A surface made largely of loops sets a binder a chemical problem: it offers no simple pocket to fill, and its exposed backbone and charged groups need partners wherever they are taken out of water. The site approached here, on an adenine phosphoribosyltransferase from Actinomycetota, mixed such polar groups with prolines and aliphatic side chains.

Target sequence: MTSLRPEDFATTPDWPKPGVLFYDIGPVMRDAALLATTTGELIDLSRELVGDVDYVVAPEARGFLFGPALAVALGAGFIPARKPDKLPPKTSSADYALEYGVEQLHIHDHELDGARVLIHDDLLATGGTACALVELMSRAGAVAVGASFVSEIPSLAGREALAELPVAALVTLG

The binder was an antibody Fv. Its residues are always marked HC (heavy chain) or LC (light chain) and numbered sequentially along each chain; unmarked residues are the target's.

Starting design: VH: QVQLVQSGAEVKKPGSSVKVSCKASGGGGSLRNWYISWVRQAPGQGLEWMGGIWPRFDITNYAQKFQGRVTITADESTSTAYMELSSLRSEDTAVYYCARSHGFIPMDVWGQGTTVTVSS VL: DIQMTQSPSSVSTSVGDRVTITCRASQDVDDYVAWYQQKPGKAPKLLIYDADILHSGVPSRFSGSGSGTDFTLTISTLQPEDFATYYCQQDDEYPLTFGGGTKVDIK

Structure prediction before any mutation:
């Protein structure tokens, strides 16, 4: 059984701007065998990382690719986090968290008191989105106990942004 | 940490050519997923982008001003990018820099610069 | 080509002052603007990218703002080591283009 590799992603140079190499997960999603393997490996990785959790939280849109299946496999609920139509440029995770707001999750303050939450997304880049979700879960009374990703780009220092948490990713890009 | 080390200073006559090298070292030493730009700076002047290359795809981009005179190449096996400027004129006297872009981060690592002096 | 018009061309100021440098693009470049610091005899150093993202290792007294055509670099509390020339640069489309530079002198 072949594990997910960086070569399984398509690449597009100069997107969305000059000098950026975009990694596209589409080929993974369209290949039934690779999709099944990736899903299974993500589940195993996440279970090893955090054990039992009450919820998996993932941001739209690409966090929804594997997030629900991960939640089902872990026996957890799934919390979809919507992004605003415009995500304002920010320099810290706290600034990102201020834009999401608990109202965007349709969750009352303290509704999740004591819940253990796994943060998930398809890609760990700078870590801004993941840090915003950690803050949002904290405001809802939950505790983020780890973060799992399909892929990461280590040079963007996402792990440093999430230094307070256990972090795992299936494949390293870039 | 990644470093870009450029070839040494050159003194050239008008009408000749110069080829400057830019070697990546540290941090894996690979050009594969990087865009390498070449930027020059004439004495007392600002920065001027000349062009760049995606070594992985062998895709080059050139500023119109230099189209036809500049050739940018790369060799992944030696982790080295090259810029050759032909038909040199005194106005080409400048410091020539290479710089990498990586991820969303533009030109985050620069070479030390190569001084090219064109004089008769 | 996208023209980047930077102002002022120079400023003399004191340690502790707030310094503001502006850059205007000839067309909408979204937020794809970077700022560089260059000291005499040295290569440029990246400070800010995507208009307002602070590059790793850059002191928090540096900040950037703007979108579309108007961009600003701010040094909140100037330090002696901030004496340098500053350049803006768009990376919205090829060819990449720089502003003319702003020399910051400490009195």
């Amino acid at each position: 059984m072949t594990s997910l590799r960086p070569e399984d992603f398509a690449t597009t140079p100069d997107w969305p701007k000059p000098g950026v190499l975009f990694y596209d997960i589409g080929p993974v999603m369209r290949d039934a065998a690779l999709l099944a393997t990736t899903t299974g490996e993500l589940i195993d990785l996440s279970r090893e990382l955090v054990g039992d959790v009450d919820y998996v939280v993932a941001p739209e849109a690409r966090g929804f690719l594997f997030g629900p299946a991960l939640a089902v496999a872990l026996g957890a609920g799934f919390i979809p986090a919507r992004k605003p139509d415009k995500l304002p440029p920010k320099t810290s995770s706290a600034d990102y968290a201020l834009e999401y707001g608990v109202e965007q999750l349709h969750i009352h303050d303290h509704e999740l008191d004591g819940a253990r939450v796994l943060i998930h997304d398809d890609l760990l880049a700078t870590g801004g989105t993941a840090c915003a979700l950690v803050e949002l879960m904290s405001r809802a009374g939950a505790v983020a106990v780890g973060a799992s990703f399909v892929s990461e780009i280590p040079s963007l220092a996402g792990r440093e942004a999430l230094a307070e948490l256990p972090v795992a990713a299936l494949v390293t890009l870039g | 940490q990644v470093q870009l080390v450029q070839s040494g200073a050159e003194v050239k006559k008008p009408g000749s050519s110069v080829k400057v090298s830019c070697k990546a070292s540290g941090g894996g030493g690979s050009l594969r997923n990087w865009y390498i730009s070449w930027v020059r700076q004439a004495p007392g002047q600002g920065l001027e982008w000349m062009g760049g290359i995606w070594p992985r795809f062998d895709i080059t981009n050139y500023a119109q001003k230099f189209q036809g005179r500049v050739t940018i190449t790369a060799d992944e096996s030696t982790s080295t990018a090259y810029m050759e400027l032909s038909s040199l004129r005194s106005e080409d006297t400048a410091v020539y820099y290479c710089a990498r872009s990586h991820g969303f981060i533009p030109m985050d690592v620069w070479g030390q610069g190569t001084t090219v002096t064109v004089s008769s | 080509d996208i023209q980047m018009t930077q102002s002022p061309s120079s400023v003399s100021t004191s340690v502790g002052d707030r310094v503001t440098i502006t850059c205007r693009a000839s067309q909408d470049v979204d937020d794809y603007v970077a700022w560089y610091q260059q000291k005499p005899g040295k290569a440029p150093k990246l400070l800010i990218y995507d208009a307002d993202i602070l590059h790793s290792g850059v002191p928090s007294r540096f900040s950037g703002s703007g979108s579309g055509t108007d961009f600003t670099l701010t040094i909140s509390t100037l330090q002696p080591e901030d004496f340098a020339t500053y350049y803006c640069q768009q990376d919205d489309e090829y060819p990449l283009t720089f502003g003319g530079g702003t020399k910051v002198d400490i009195k």

Every structure and change in binding described here was predicted by computation, and none was measured.

The starting design sat on the loop from Asp14 to Val20 and its flanking strands. HC Trp54 lay across Pro13, Asp14, Gly19, Val20 and Leu21, and both it and LC Tyr94 hydrogen-bonded to Asp14. LC Asp50 and LC Asp91 formed salt bridges with Lys17, while HC His102 reached the helical Ser155.

## Variant 1: CDR-H1

HC N33D was predicted to impair binding. HC Asn33 had rested on Leu21, whereas the aspartate only grazed Gly174. HC Arg56 gained a hydrogen bond to Tyr23, but those from HC Trp54 to Asp14 and LC Tyr94 to the Gly19 backbone disappeared. The new charge apparently found no partner to repay these losses, and the starting design was kept.

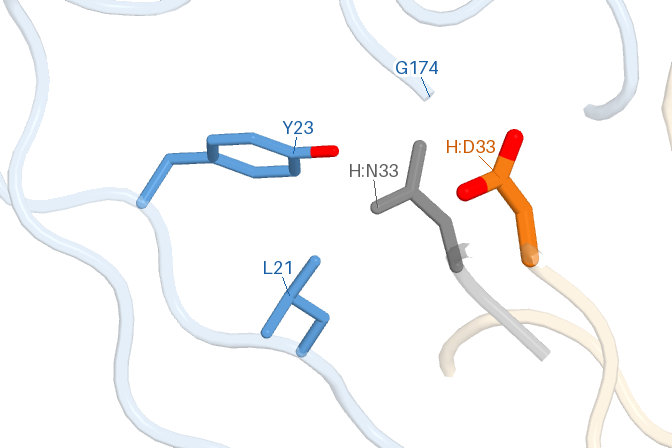
HC N33D near Leu21, Tyr23 and Gly174, with the old side chain in gray, the new one in orange and target residues in blue. The close-ups each come from a single predicted structure, whose polar contacts are dashed; some don't hold up in repeat predictions, and the text doesn't count them.

## Variant 2: the three heavy-chain loops

HC Y35F + HC F57Y + HC G103A was computed to be favorable. HC Phe35 stayed against Gly19 without the hydroxyl. HC Tyr57 kept the ring contacts with Pro13 and Leu21 and added hydrogen bonds to Thr11, including its backbone. HC Ala103 met Ile153 and Leu156, where glycine had only brushed Gly19 and Val20. Both additions suited their surroundings, though no mutation could be credited alone. All three were carried forward.

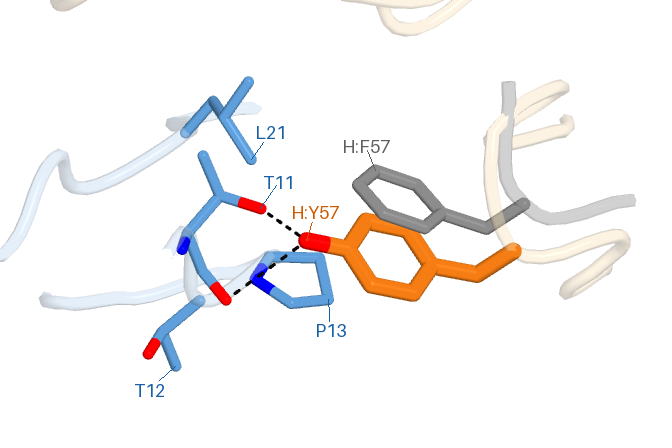
HC F57Y beside Thr11, Pro13 and Leu21.

## Variant 3: CDR-H1 and CDR-H3

HC F35E + HC I105S was predicted to be severely damaging. The complex could not be modelled reliably, so the new contacts were unknown. HC Phe35 had covered Gly19 and HC Ile105 had leaned on Leu156; putting a charge and a small hydroxyl in these places plausibly removed nonpolar support from both. The pair was dropped.

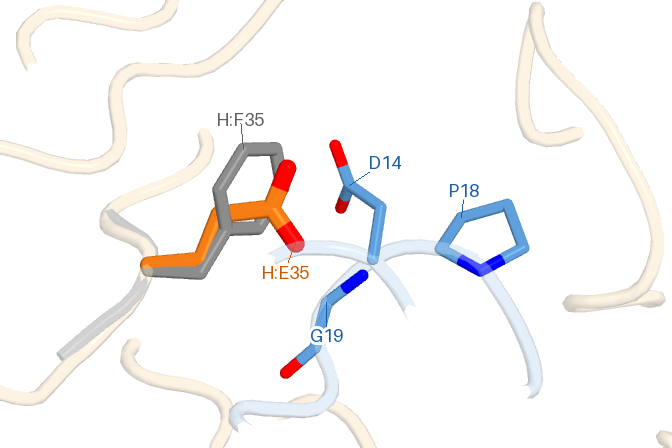
HC F35E laid onto the earlier design's pose, near Asp14, Pro18 and Gly19.

## Variant 4: CDR-L3

LC L96W was predicted to be tolerated, with no clear change in binding. The indole kept the leucine's contact with Pro18 and extended to Gly19, amid small adjustments in the heavy chain. There seemed to be room for a larger group but little reward, and LC Leu96 stayed.

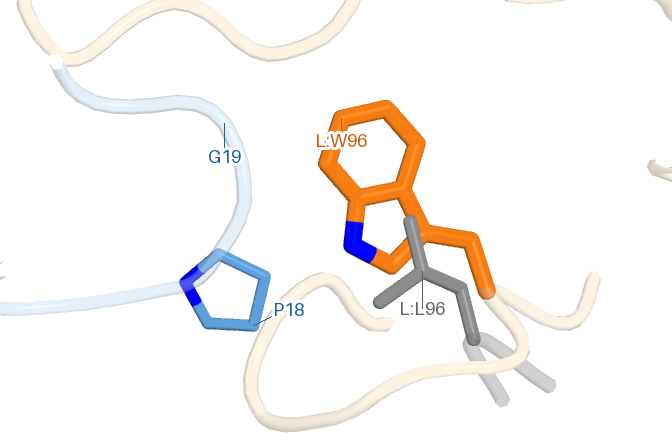
LC L96W next to Pro18 and Gly19.

## Variant 5: CDR-H1 and CDR-H3

With HC G29S + HC S101N + HC I105V, the modelled interaction was essentially unchanged. Neither residue at HC position 29 engaged the target steadily. HC Asn101 hydrogen-bonded to the backbone of Gly19, which the serine had hardly reached, while the shorter HC Val105 nearly lost Leu156. Gain and loss may have cancelled, and none of the three was kept.

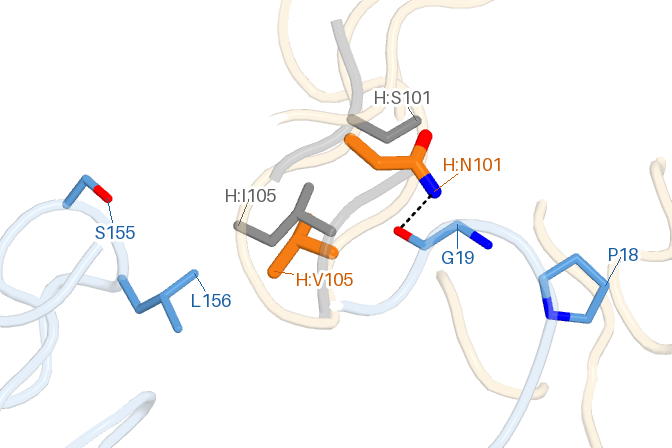
HC S101N and HC I105V with Pro18, Gly19, Ser155 and Leu156.

## Variant 6: CDR-H2, CDR-L2 and CDR-L3

HC W54K + LC D52Q + LC Y94I was computed to be strongly unfavorable and was discarded. No dependable arrangement of the complex emerged. LC Asp52 had merely skimmed Lys90, but HC Trp54 and LC Tyr94 had each combined a broad ring with a hydrogen bond to Asp14. Their removal was the likelier cause: lysine might pair with a carboxylate, but cannot supply an indole's flat surface.

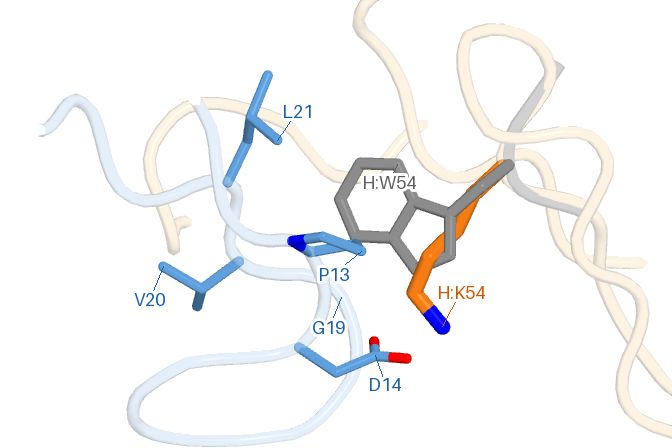
HC W54K laid onto the earlier design's pose, with Pro13, Asp14, Gly19, Val20 and Leu21.

## Variant 7: CDR-H2 and CDR-H3

The modelled interaction got weaker with HC N61F + HC H102F. HC position 61 remained at the fringe of Asp14. HC Phe102 gave up the histidine's hydrogen bond to Ser155 and lay against Ile153 and Gly174 instead. This exchange may have been a poor one, although the two mutations were not separated. Neither was retained.

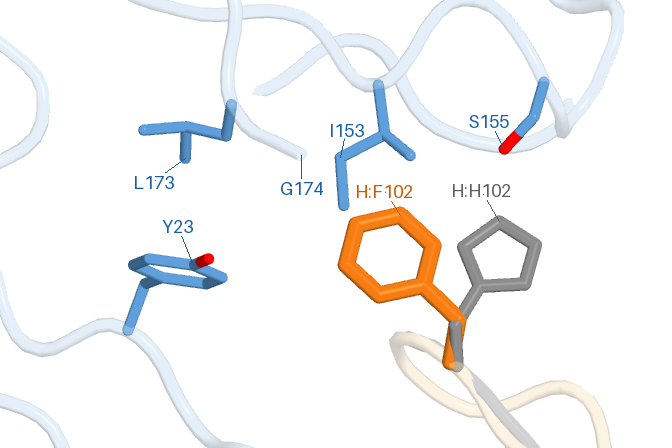
HC H102F among Tyr23, Ile153, Ser155 and Gly174.

## Variant 8: CDR-H3

HC H102V was predicted to improve binding. Valine also surrendered the hydrogen bond to Ser155, but it settled against Leu156 and the binder shifted on the target. HC Val2 now touched Ser155, and backbone hydrogen bonds joined HC Gly27 to Ser155 and HC Ser30 to Gly174. HC Asn33 left Leu21, and HC Phe104 left Val20.

The histidine's bond was therefore dispensable. A compact nonpolar side chain probably allowed a seating that the larger rings did not. This became the best design so far.

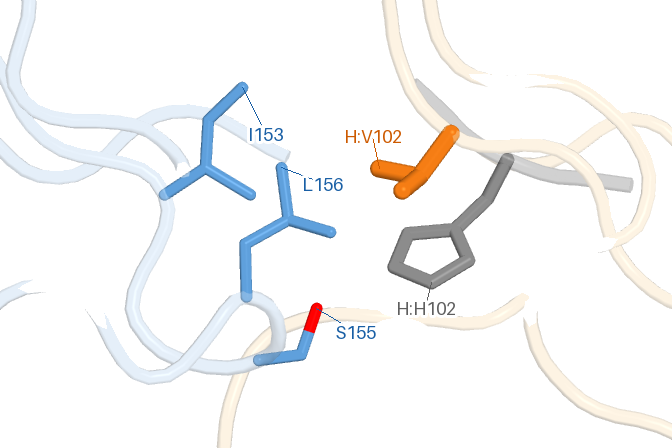
HC H102V near Ile153, Ser155 and Leu156.

## Variant 9: CDR-H1 and CDR-H3

HC F35T + HC A103V was predicted to impair binding severely. HC Thr35 remained on Gly19 and added a hydrogen bond to its backbone. HC Val103 preserved the backbone bond that alanine made with Leu21 in the shifted pose, and also reached Ile153. LC Ser56 lost Thr126, but the contacts hardly explained so large a decline. Loss of the ring or crowding by the branched valine may have contributed, and both mutations were rejected.

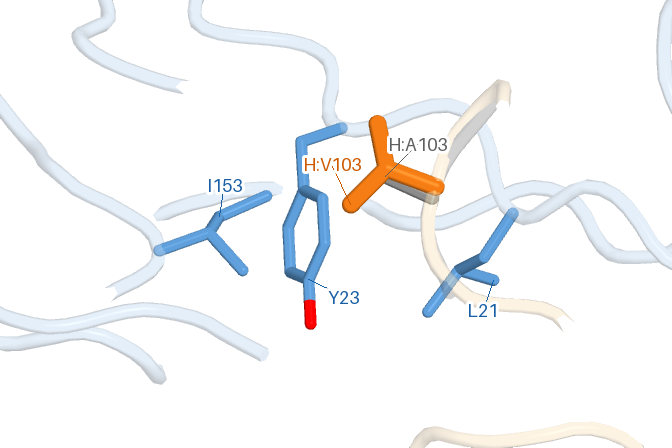
HC A103V beside Leu21, Tyr23 and Ile153.

## Variant 10: CDR-H3

HC R100H was computed to be unfavorable. HC Arg100 had hydrogen-bonded to both the side chain and backbone of Ser155, whereas histidine made no lasting contact. The bond from HC Gly27 to Ser155 went too. Arginine's reach and multiple donors appeared to secure this edge of the interface, and it was retained.

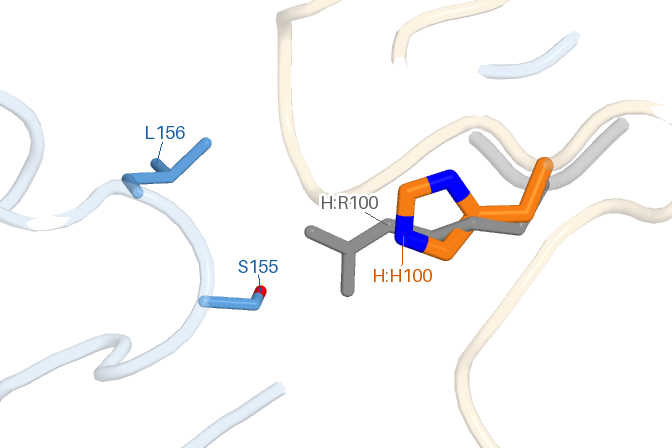
HC R100H near Ser155 and Leu156.

## Variant 11: CDR-H1 and CDR-H3

HC F35L + HC F104L weakened the modelled interaction. HC Leu35 still covered Gly19, but HC Leu104 met Val20 instead of Ala125, where the phenyl ring had rested. The backbone bond between HC Ala103 and Leu21 was lost, as was the contact of LC Ser56 with Thr126. Hydrophobicity alone seemed insufficient at one or both positions, so the phenylalanines stayed.

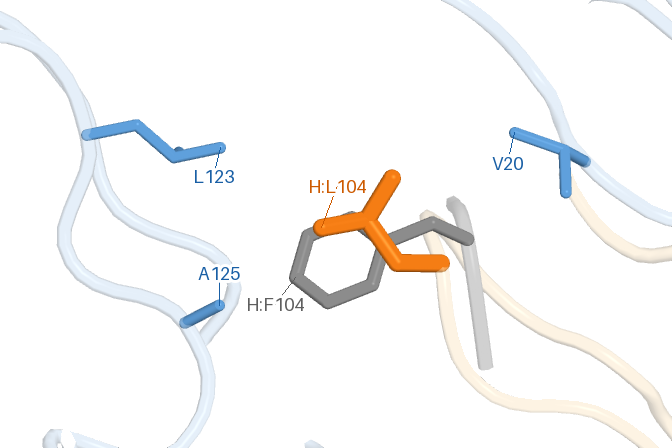
HC F104L with Val20, Leu123 and Ala125.

## Variant 12: CDR-H3

On its own, HC F104I was predicted to be damaging. Isoleucine lost Ala125 and made only glancing contact with Lys17 and Val20. Once again HC Ala103 lost its bond to Leu21, suggesting that the ring both reached Ala125 and held the neighboring backbone in register. HC Phe104 was kept.

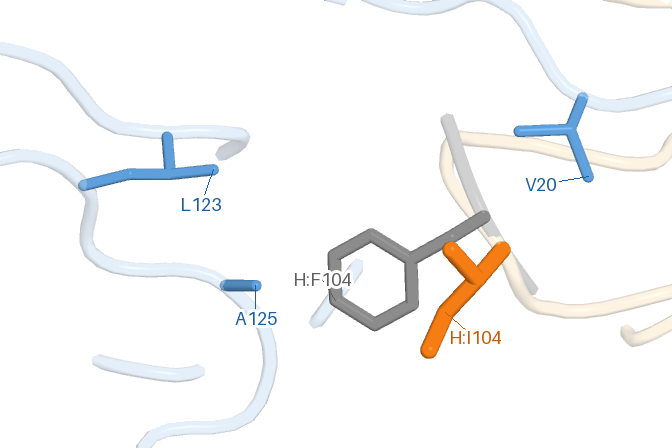
HC F104I with Val20, Leu123 and Ala125.

## Variant 13: CDR-H3 and CDR-L3

HC I105W + LC L96V was computed to be unfavorable. The tryptophan kept Leu156 and spread onto Ala125 and Thr126, while HC Phe104 moved from Ala125 to Val20 and Phe22. LC Val96 fell short of Pro18, which leucine had touched. Displacement of the phenylalanine, loss of the proline contact, or both may have outweighed the added surface. The pair was set aside.

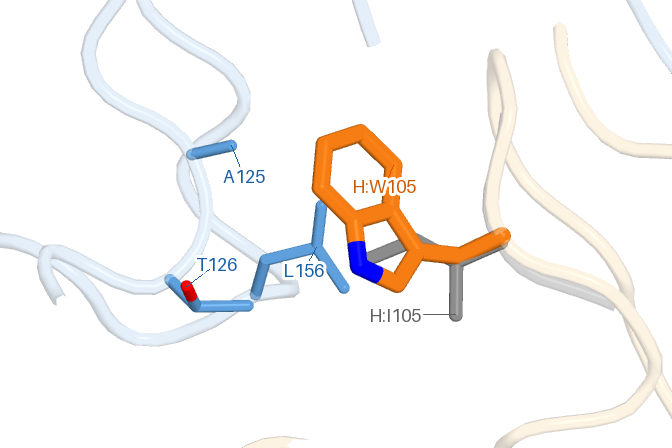
HC I105W against Ala125, Thr126 and Leu156.

## Variant 14: CDR-L3

LC E93F was predicted to be neutral. Glutamate and phenylalanine alike only brushed Pro18, so the position was probably too peripheral for charge or aromatic character to matter. The glutamate remained.

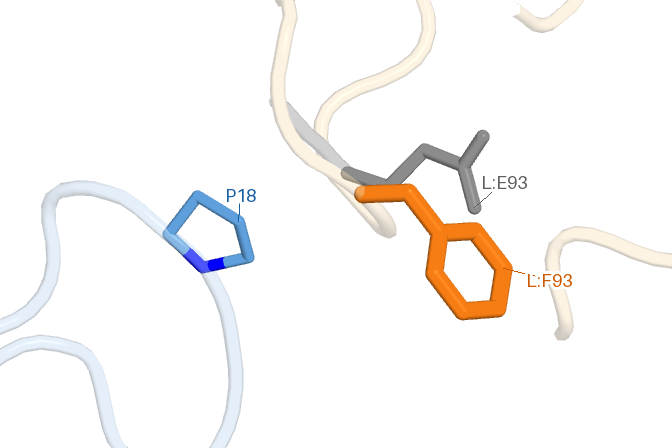
LC E93F near Pro18.

## Variant 15: CDR-H1 and CDR-H2

The modelled interaction became weaker with HC G27L + HC R56Y. HC Leu27 touched Pro154 in place of the glycine's backbone bond to Ser155, and HC Tyr56 lost the arginine's contact with Thr11. HC Ser30 released Gly174. HC Asn33 gained Leu21 and a hydrogen bond to Tyr23, apparently too little compensation, and the variant was not adopted.

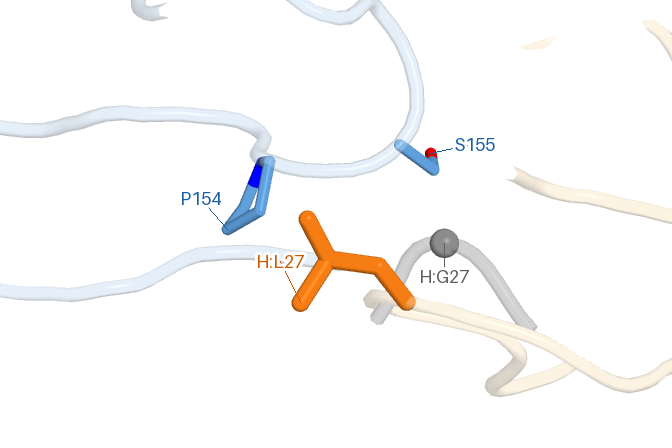
HC G27L beside Pro154 and Ser155.

## Variant 16: CDR-H2 and CDR-L2

HC R56P + LC S56K was predicted to be highly damaging. HC Pro56 no longer reached Thr11, and LC Lys56 traded the serine's contact with Thr126 for faint ones with Leu156, Ala157 and Glu160. HC Gly27 and HC Ser30 both lost their backbone bonds to the target. Proline may have distorted CDR-H2, while lysine formed no salt bridge in return. Neither mutation was kept.

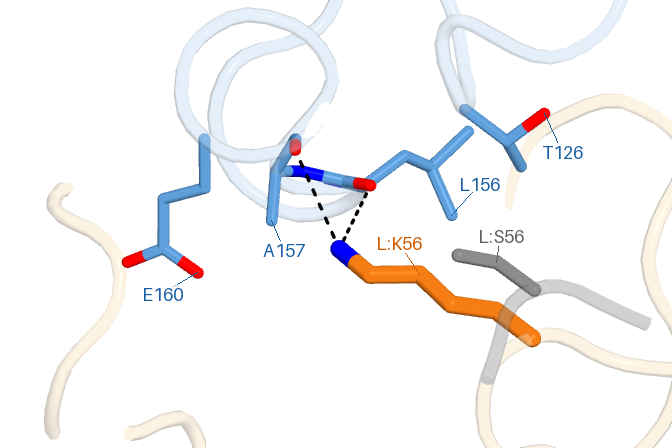
LC S56K near Thr126, Leu156, Ala157 and Glu160.

## Variant 17: CDR-H1

HC G27K + HC N33D was predicted to be advantageous, and both were kept. HC Lys27 lost the backbone bond to Ser155 and scarcely touched it. HC Asp33, however, lay against Leu21, Tyr23 and Gly174 and hydrogen-bonded to Tyr23, where asparagine had met only Gly174. HC Trp34 replaced HC Ser30 in bonding to the Gly174 backbone.

The same aspartate had been computed to be unfavorable in the starting design. Here it found a hydrogen-bond donor, perhaps because of the shifted pose or the accompanying lysine, so its own share of the gain remained uncertain.

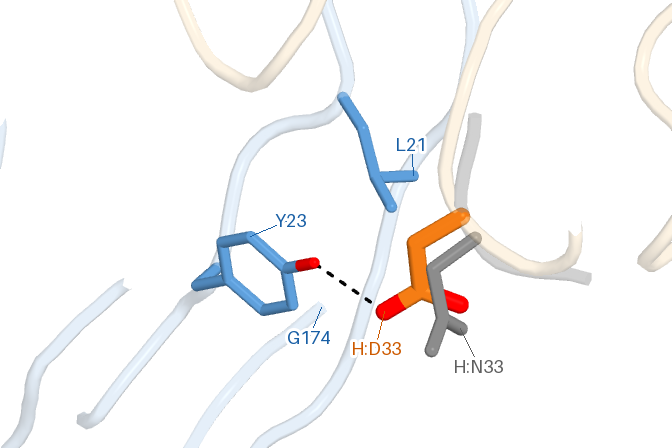
HC N33D with Leu21, Tyr23 and Gly174.

## What the predictions favored

Variant 17 was the best design overall, with a confidently modelled interface and far better predicted binding than the start. It carried HC G27K + HC N33D + HC Y35F + HC F57Y + HC H102V + HC G103A.

Final design: VH: QVQLVQSGAEVKKPGSSVKVSCKASGKGGSLRDWFISWVRQAPGQGLEWMGGIWPRYDITNYAQKFQGRVTITADESTSTAYMELSSLRSEDTAVYYCARSVAFIPMDVWGQGTTVTVSS VL: DIQMTQSPSSVSTSVGDRVTITCRASQDVDDYVAWYQQKPGKAPKLLIYDADILHSGVPSRFSGSGSGTDFTLTISTLQPEDFATYYCQQDDEYPLTFGGGTKVDIK

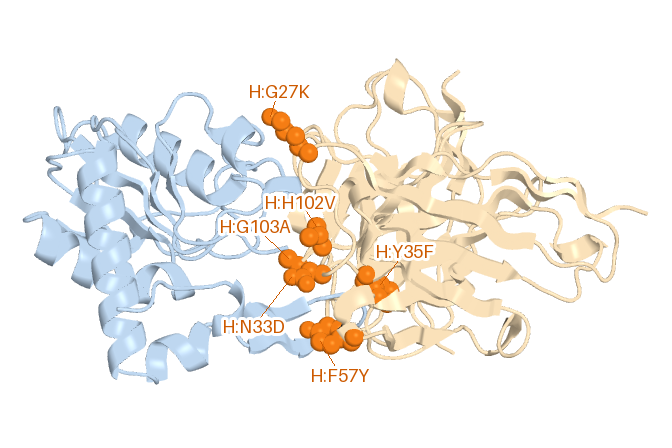
The final complex, with the target in pale blue, the binder in pale orange and side chains that differ from the start as orange spheres.

Around the Asp14 loop, the predictions favored flat rings and well-placed polar groups: HC Trp54 and LC Tyr94 bonding to Asp14, HC Phe35 over Gly19, and HC Tyr57 bonding to Thr11 while covering Pro13 and Leu21. LC Leu96 met Pro18. LC Asp50 and LC Asp91 paired with Lys17 in both the first and final designs, though neither was varied.

In CDR-H3, the clearest preferences, each shown by a single mutation, were for a long hydrogen-bond donor at HC position 100 facing Ser155, a compact nonpolar group at HC position 102 against Leu156, and an aromatic ring at HC position 104 on Ala125. The small HC Ala103 and aliphatic HC Ile105 completed this patch. A carboxylate at HC position 33 appeared to suit the site only when it could reach Tyr23.

The predictions argued against stripping out the central rings, shortening HC Arg100, or accepting added bulk at the cost of existing contacts. Combinations that replaced HC Arg56 or put polar groups in place of nonpolar contacts also fared poorly, while larger rings at LC positions 93 and 96 brought no computed benefit.